The target was the bacterial large ribosomal subunit protein uL24.

Target sequence: MHVKKGDSIIVLTGEDRGKTGRVLLTIPKRNRVIVEGINFVIRHTRPTQTSPQGGRIQKEAPIHASNVRVISEG

Starting nanobody, numbered sequentially along the chain: EVQLVESGGGLVQPGGSLRLSCTASGMISNIEMMGWYRQAPGNQRELAATILSGGVPVYADSVKGRFTISRDKNTVYLQMNSLKPEDTAVYYCHLDRRVGAHGNKQYWGQGTQVTVSS

A model of the two together, with the target as the first chain:
């Protein structure tokens, strides 16, 4: 995998094409990365003892590493 | 083999302008990015400006509003206005093309010096 945690990347495909962000996490087995500010999805969290009503949160979801390029090493 | 031929660098005063150009010699398909990275002494090489396939320009925050990138076929141009001493660097022409479904190949110029000094 050509991308490591801390790198800044540019997105080459999809609705986030042209956006940049820093790599928060790599998932080498699936050739995927999680990038700050990129590929947000809405999660509906289940009720728990600490959050009995649940809720809605936005989190970055993984994207395929072949769809990014490193623009600055972290 | 693809070669990138750069021109347009030089010495200018703060607030001045330069126009860089870069031509890819040879025919290449599937160009994904074409533009410039820059490297100041003691720093890592960083993206300054690039054009993605489909004509989408992308700029580093430090140059937005001052630099304008454009592309005509295999030639890319960088108009650099309102230059600051912080823009002093070697500017490397860069081209990235897709190879297959998940691969790429990158090409780099030899670099052109831009110096902004009073």

All structures and binding effects here are computational predictions, and none was measured experimentally.

With asparagine 104 to serine in CDR3, the binder was predicted to rank alongside the starting design, which served as the first reference. Both side chains rested against the target's Arg69, so the asparagine amide seemed dispensable. Elsewhere, the binder's Met33 lost touch with the target's Leu12 and framework hydrogen bonds to its Val70 and Ile71 dropped out, at no apparent cost. The asparagine stayed.

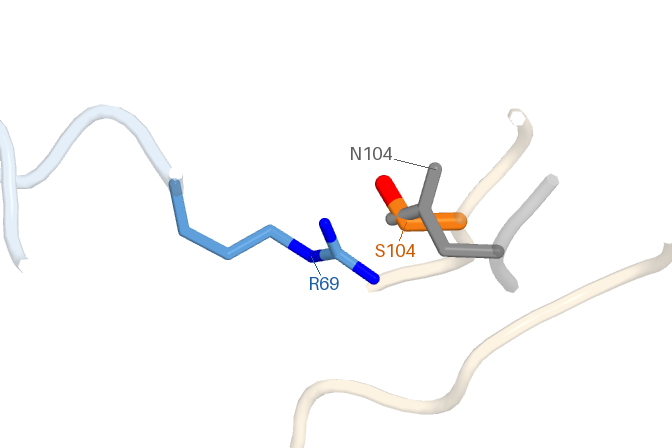
Asparagine 104 to serine beside the target's Arg69, with the old side chain gray, the new one orange and target residues blue. Each close-up shows one of several predicted models, with close polar atoms joined by dashes; the description keeps to bonds found in a majority of the models.

Relative to the reference, methionine 33 to tryptophan in CDR1 was predicted to bind worse. The methionine had lain against the target's Ile10, Leu12 and Arg69, whereas the mutant could not be placed reliably. A flexible chain can mold itself to such a surface, and a rigid indole was perhaps too bulky. Methionine was kept.

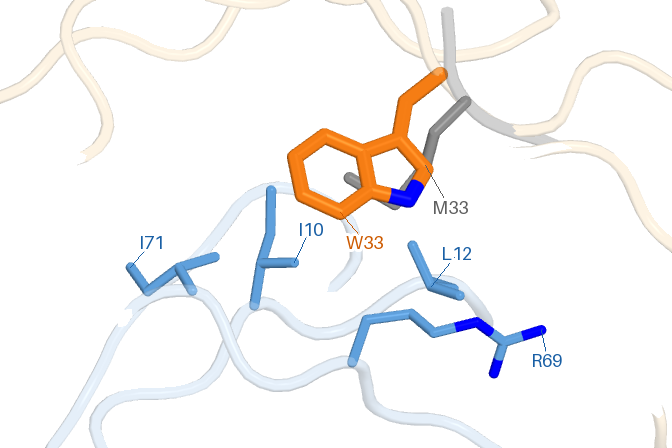
Methionine 33 to tryptophan, with the target's Ile10, Leu12, Arg69 and Ile71.

Arginine 98 to leucine in CDR3 came out far looser than the reference in the prediction. This arginine sat near the target's Arg69, and removing one of two neighboring positive charges would ordinarily relieve repulsion. Yet the mutant had no dependable binding arrangement, which the old contact did not explain, and it was dropped.

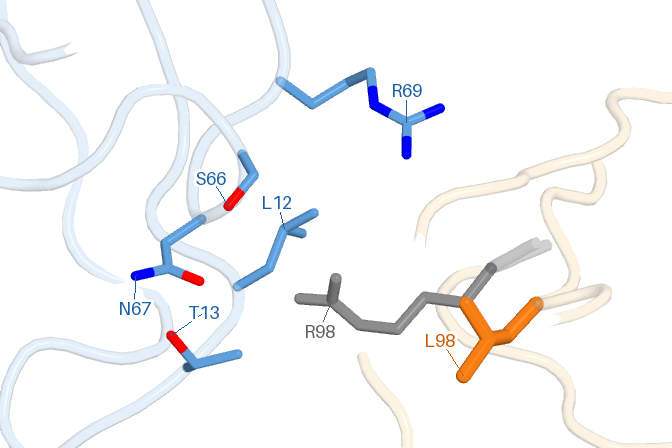
Arginine 98 to leucine, with the target's Leu12, Thr13, Ser66, Asn67 and Arg69.

Introducing arginine 98 to tyrosine was expected to lower binding sharply. Again the charge near the target's Arg69 was gone, and again the complex was poorly defined. As neither an aliphatic nor an aromatic residue could stand in, arginine's reach or hydrogen-bonding groups may have outweighed any repulsion. It remained in place.

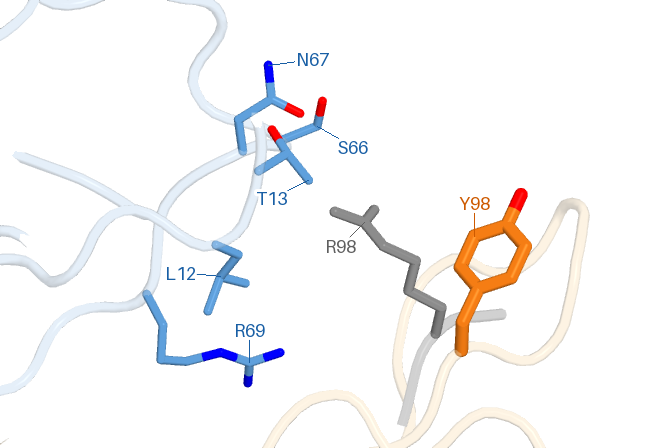
Arginine 98 to tyrosine, with the target's Leu12, Thr13, Ser66, Asn67 and Arg69.

With proline 57 to isoleucine in CDR2, the binder was predicted to rank above the reference. Neither residue touched the target consistently, so the contacts offered no explanation. Replacing proline frees the backbone and restores an amide hydrogen, which might have helped neighboring residues settle. This mutant became the reference.

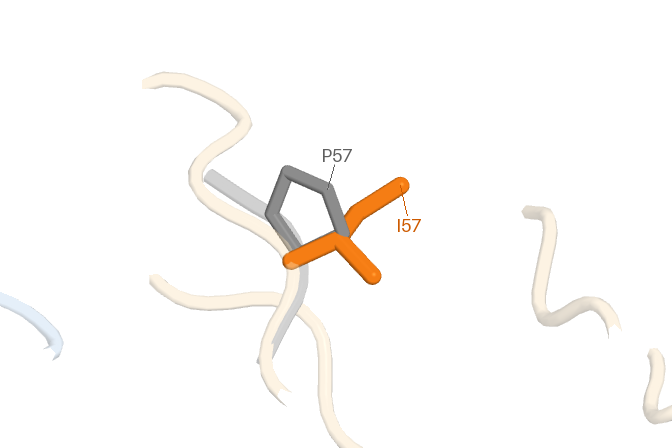
Proline 57 to isoleucine, with no target residue near enough to draw.

Against that reference, glycine 100 to serine in CDR3 had weaker predicted binding. This position also made no lasting contact before or after, but the target's Arg69 lost its packing with the binder's Asp96 and Asn104 and met Gln106 instead. Glycine allows backbone angles that serine disfavors, so the loop may have shifted. Glycine was retained.

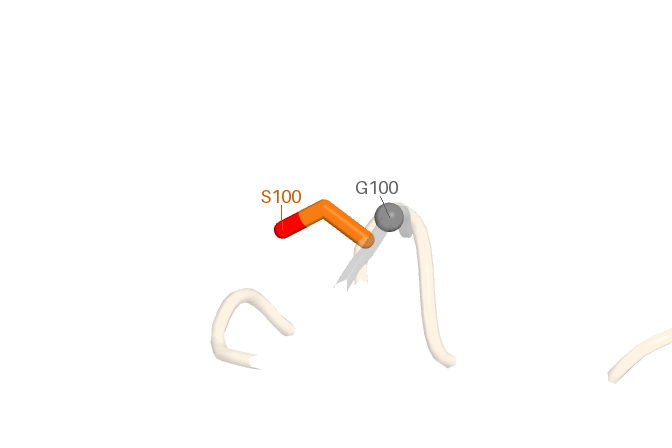
Glycine 100 to serine, with no target residue within drawing range.

Serine 53 to glycine in CDR2 was computed to be about indistinguishable from the reference. Serine had hydrogen bonded to the target's Arg17 through both side chain and backbone, and glycine preserved the backbone bond. The binder's Val56 moved against Arg17, while some packing with the target's Ile71 and Arg69 was lost or rearranged. The hydroxyl appeared optional, but the reference was unchanged.

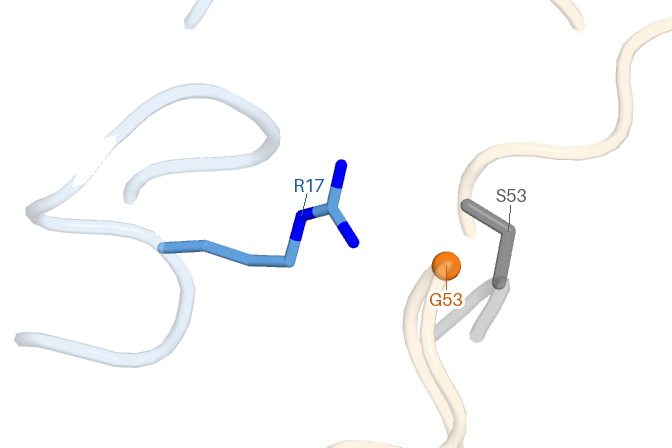
Serine 53 to glycine, with the target's Arg17.

Introducing threonine 50 to isoleucine in CDR2 lowered predicted binding. Threonine had only grazed the target's Ile10, and isoleucine merely brushed Ile10 and Ile71. Meanwhile the binder's Tyr37 lost its hydrogen bond to the target's Val70 backbone, and its Met33 and Gln44 parted from Leu12 and Glu73. The extra bulk possibly disturbed the fit without adding useful burial, and threonine stayed.

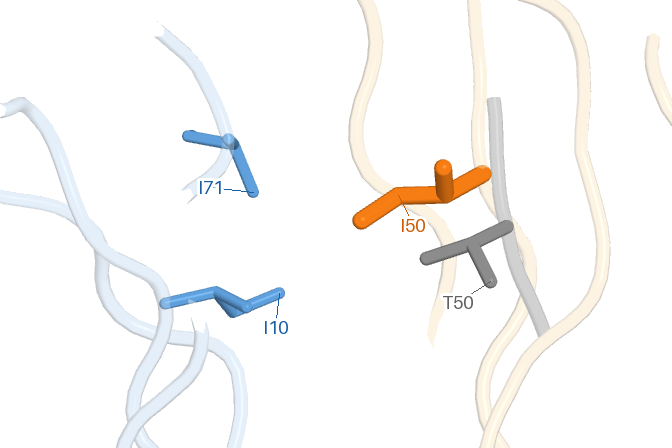
Threonine 50 to isoleucine, with the target's Ile10 and Ile71.

With valine 56 to leucine in CDR2, the binder moved above the reference in predicted binding. Valine had just skimmed the target's Arg17 and Gly18, whereas leucine lay firmly against Arg17. Arginine has a hydrocarbon stem beneath its charged tip, and a larger nonpolar residue plausibly covered it better. Leu56 joined Ile57 in the reference.

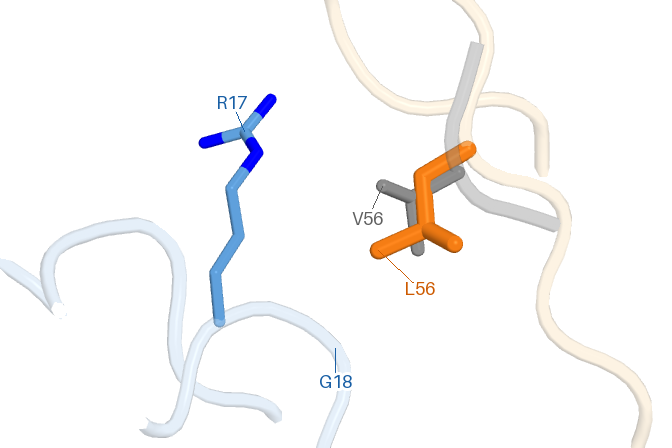
Valine 56 to leucine, with the target's Arg17 and Gly18.

Compared with the updated reference, aspartate 96 to glutamate in CDR3 was predicted to bind far worse. Aspartate had nestled against the target's Arg69 and formed a salt bridge with it, but the mutant found no convincing placement. Since the charge was conserved, the added methylene probably spoiled the geometry. Aspartate was kept.

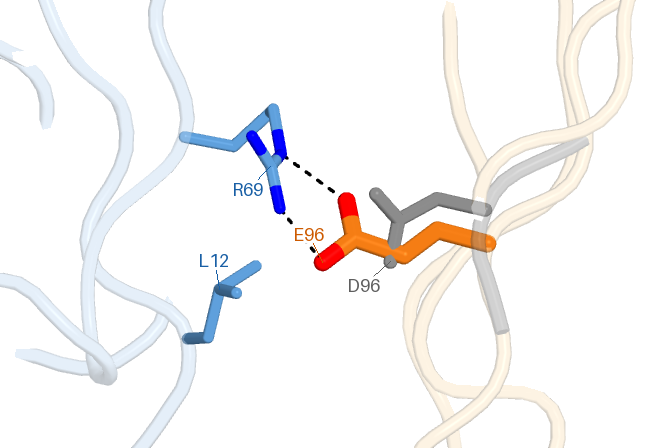
Aspartate 96 to glutamate, with the target's Leu12 and Arg69.

Valine 58 to serine in CDR2 gave a far looser predicted complex than the reference. Valine had covered the target's Ile10 and Gly18, and serine traded this for a hydrogen bond to the Gly18 backbone. The binder's Glu32 gained contact with the target's Leu12 and a salt bridge to Arg17, but the framework hydrogen bonds to Val70 and Ile71 disappeared. The new polar contacts apparently could not repay the lost nonpolar cover, and valine remained.

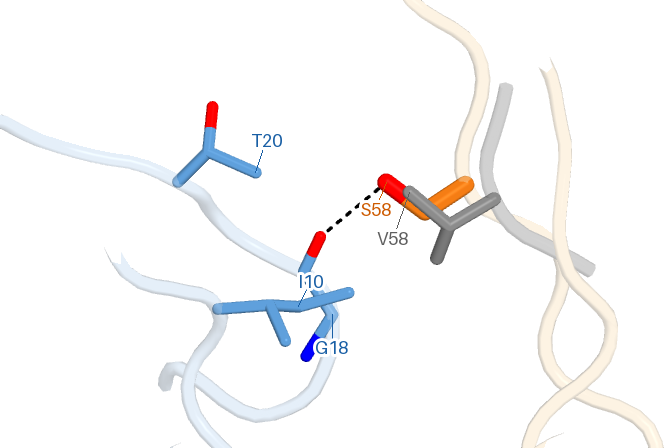
Valine 58 to serine, with the target's Ile10, Gly18 and Thr20.

Introducing leucine 52 to tyrosine in CDR2 was expected to reduce binding greatly. Leucine had fitted against the target's Ile10 and Arg17, while the mutant's position on the target was uncertain. A long, flat ring with a polar tip may not have suited that space. The substitution was discarded.

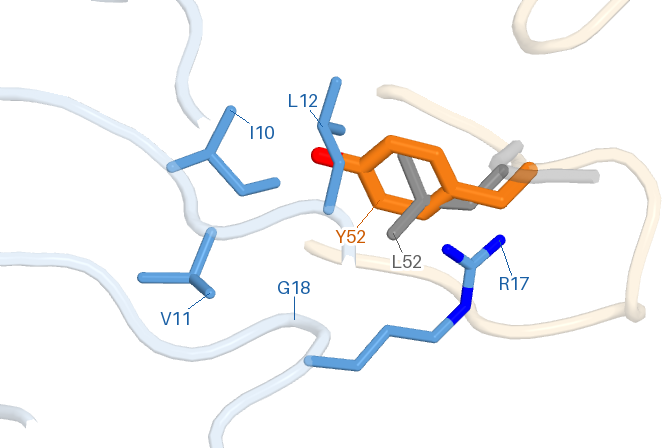
Leucine 52 to tyrosine, laid onto the earlier design's pose, with the target's Ile10, Val11, Leu12, Arg17 and Gly18.

With leucine 52 to glutamate, the binder was predicted to rank far below the reference. A carboxylate could in principle pair with the target's Arg17, but no trustworthy complex emerged. Placing a charge against the target's Ile10 would be costly, suggesting that this site needed nonpolar character as well as the proper size. Leucine stayed.

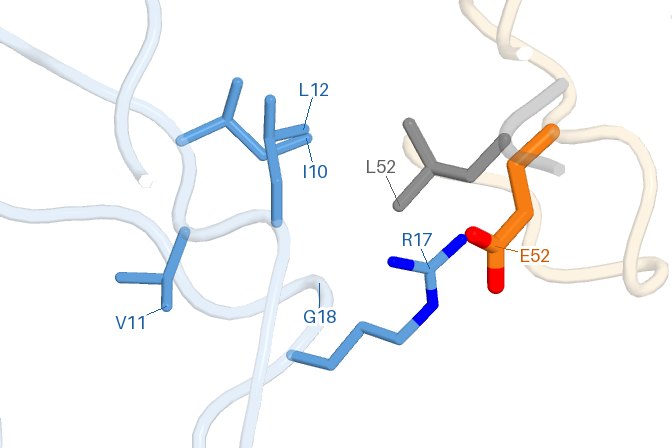
Leucine 52 to glutamate, overlaid on the earlier design's pose, with the target's Ile10, Val11, Leu12, Arg17 and Gly18.

Relative to the reference, asparagine 104 to phenylalanine was predicted to bind better. The ring kept the contact with the target's Arg69 and also reached its His2. Aromatic faces pair well with arginine and histidine, and the broader coverage would fit with the smaller serine having brought no gain here. Phe104 was carried forward with Leu56 and Ile57.

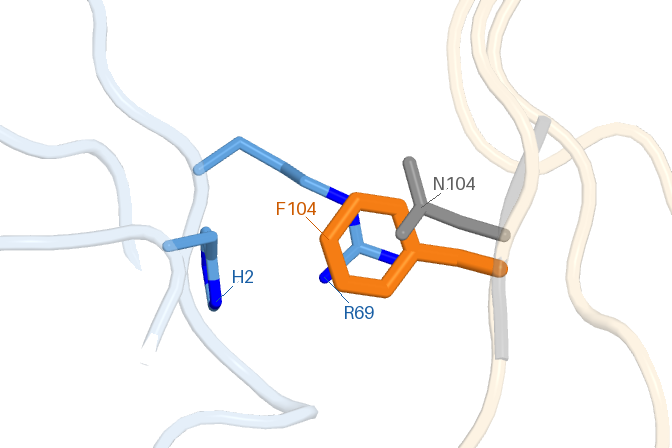
Asparagine 104 to phenylalanine, with the target's His2 and Arg69.

Serine 53 to tyrosine was modelled as binding much like this new reference. The backbone hydrogen bond to the target's Arg17 survived, while the side-chain bond went and the binder's Leu52 slipped off Arg17. As with glycine, the backbone seemed to supply what mattered. Serine was left in place.

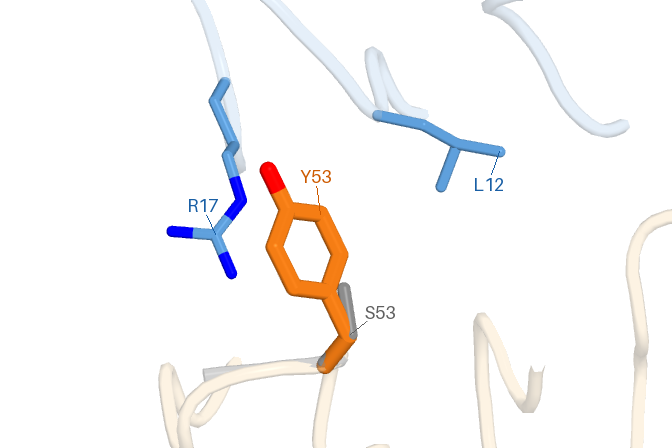
Serine 53 to tyrosine, with the target's Leu12 and Arg17.

Introducing aspartate 96 to arginine cut predicted binding severely. The salt bridge to the target's Arg69 vanished and the binder adopted a different orientation, with the new arginine hydrogen bonding to the target's Ser8 and touching Ile71. Charge reversal likely made the original arrangement unfavorable. Taken with the glutamate mutant, this pointed to a need for a short acidic side chain, and aspartate was retained.

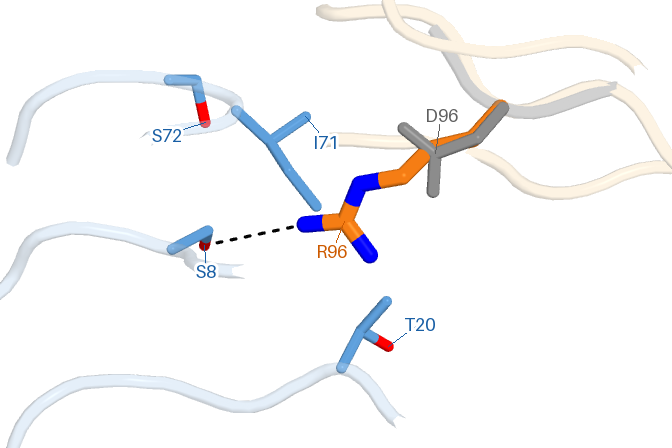
Aspartate 96 to arginine, with the old binder laid onto the new pose and the target's Ser8, Thr20, Ile71 and Ser72 drawn.

With leucine 56 to isoleucine, the binder ranked level with the reference in predicted binding. Isoleucine leaned on the target's Arg17 as leucine had, and the binder's Leu52 picked up contact with the target's Leu12. Being larger than valine seemed to count for more than the branching pattern. Leucine was kept.

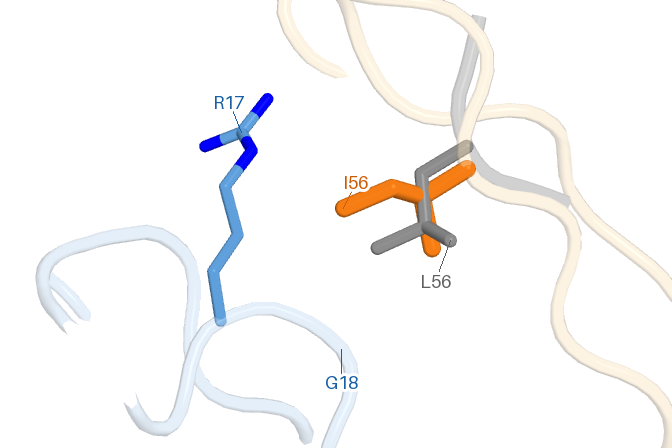
Leucine 56 to isoleucine, with the target's Arg17 and Gly18.

Next to the reference, leucine 52 to glutamine had far weaker predicted binding. Glutamine still touched the target's Arg17 and hydrogen bonded to it and to the Leu12 backbone, but gave up Ile10. The binder's Met33 also left the target's Ile10 and Leu12, and its Ser53 lost the backbone bond to Arg17. Even a neutral polar residue appeared to unsettle this hydrophobic cluster, so the mutant was not adopted.

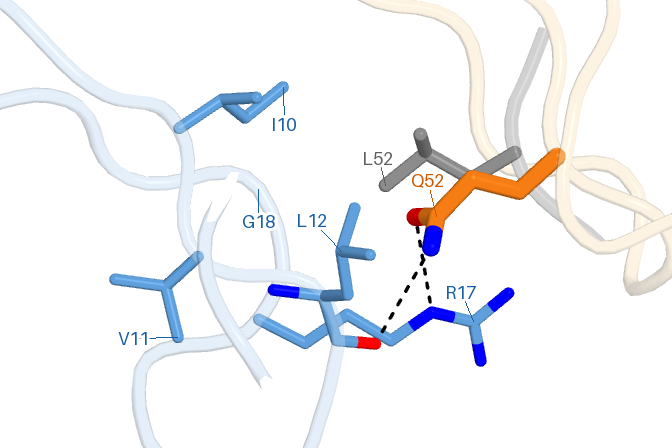
Leucine 52 to glutamine, with the target's Ile10, Val11, Leu12, Arg17 and Gly18.

Serine 53 to glutamate was predicted to be roughly indistinguishable from the reference. It kept the backbone hydrogen bond to the target's Arg17 and replaced the hydroxyl's bond with a salt bridge, while the binder's Arg98 gained a hydrogen bond to the target's Ser66 backbone. An exposed ion pair often barely repays the cost of shedding water, which may have applied here. Serine stayed.

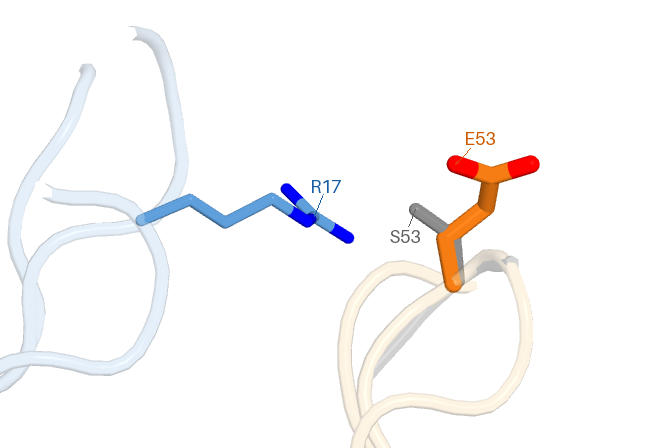
Serine 53 to glutamate, with the target's Arg17.

The best design overall combined valine 56 to leucine, proline 57 to isoleucine and asparagine 104 to phenylalanine. Its predicted binding was far better than that of the starting nanobody, and its interface was modelled with confidence.

Final sequence: EVQLVESGGGLVQPGGSLRLSCTASGMISNIEMMGWYRQAPGNQRELAATILSGGLIVYADSVKGRFTISRDKNTVYLQMNSLKPEDTAVYYCHLDRRVGAHGFKQYWGQGTQVTVSS

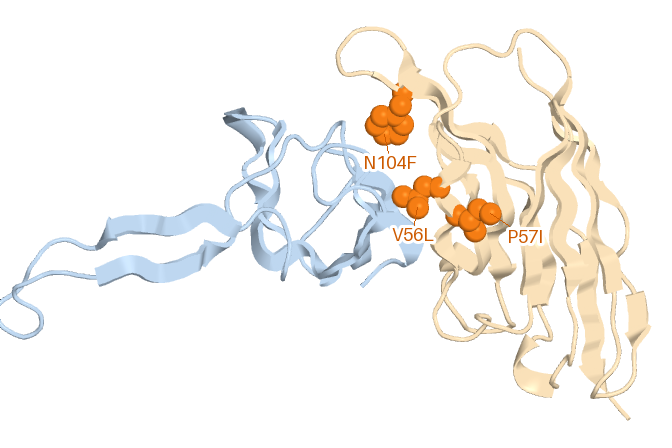
The whole final complex, with the target pale blue, the binder pale orange and the side chains that differ from the start as orange spheres.

The predictions favored a binder that covered the target's Ile10 and Leu12 patch with moderately sized nonpolar side chains, supplied by Met33, Leu52 and Val58. At the target's Arg17, they favored leucine or isoleucine at binder position 56, alongside a backbone hydrogen bond from position 53, whose side chain mattered little. Around the target's Arg69, they favored the short acid Asp96, an aromatic ring at 104 that also reached His2, and Arg98, which hydrogen bonded to the target's Asn67 in the final model. The binder's Tyr37 and Leu47 held the backbone of the target's Val70 and Ile71, though no substitution tested them directly. Away from the contacts, isoleucine was preferred at 57 and glycine at 100.

The predictions argued against extra bulk at binder positions 33, 50 and 52, polar residues at 52 or 58, a longer or oppositely charged residue at 96, and removing Arg98 merely because it sat near another positive charge.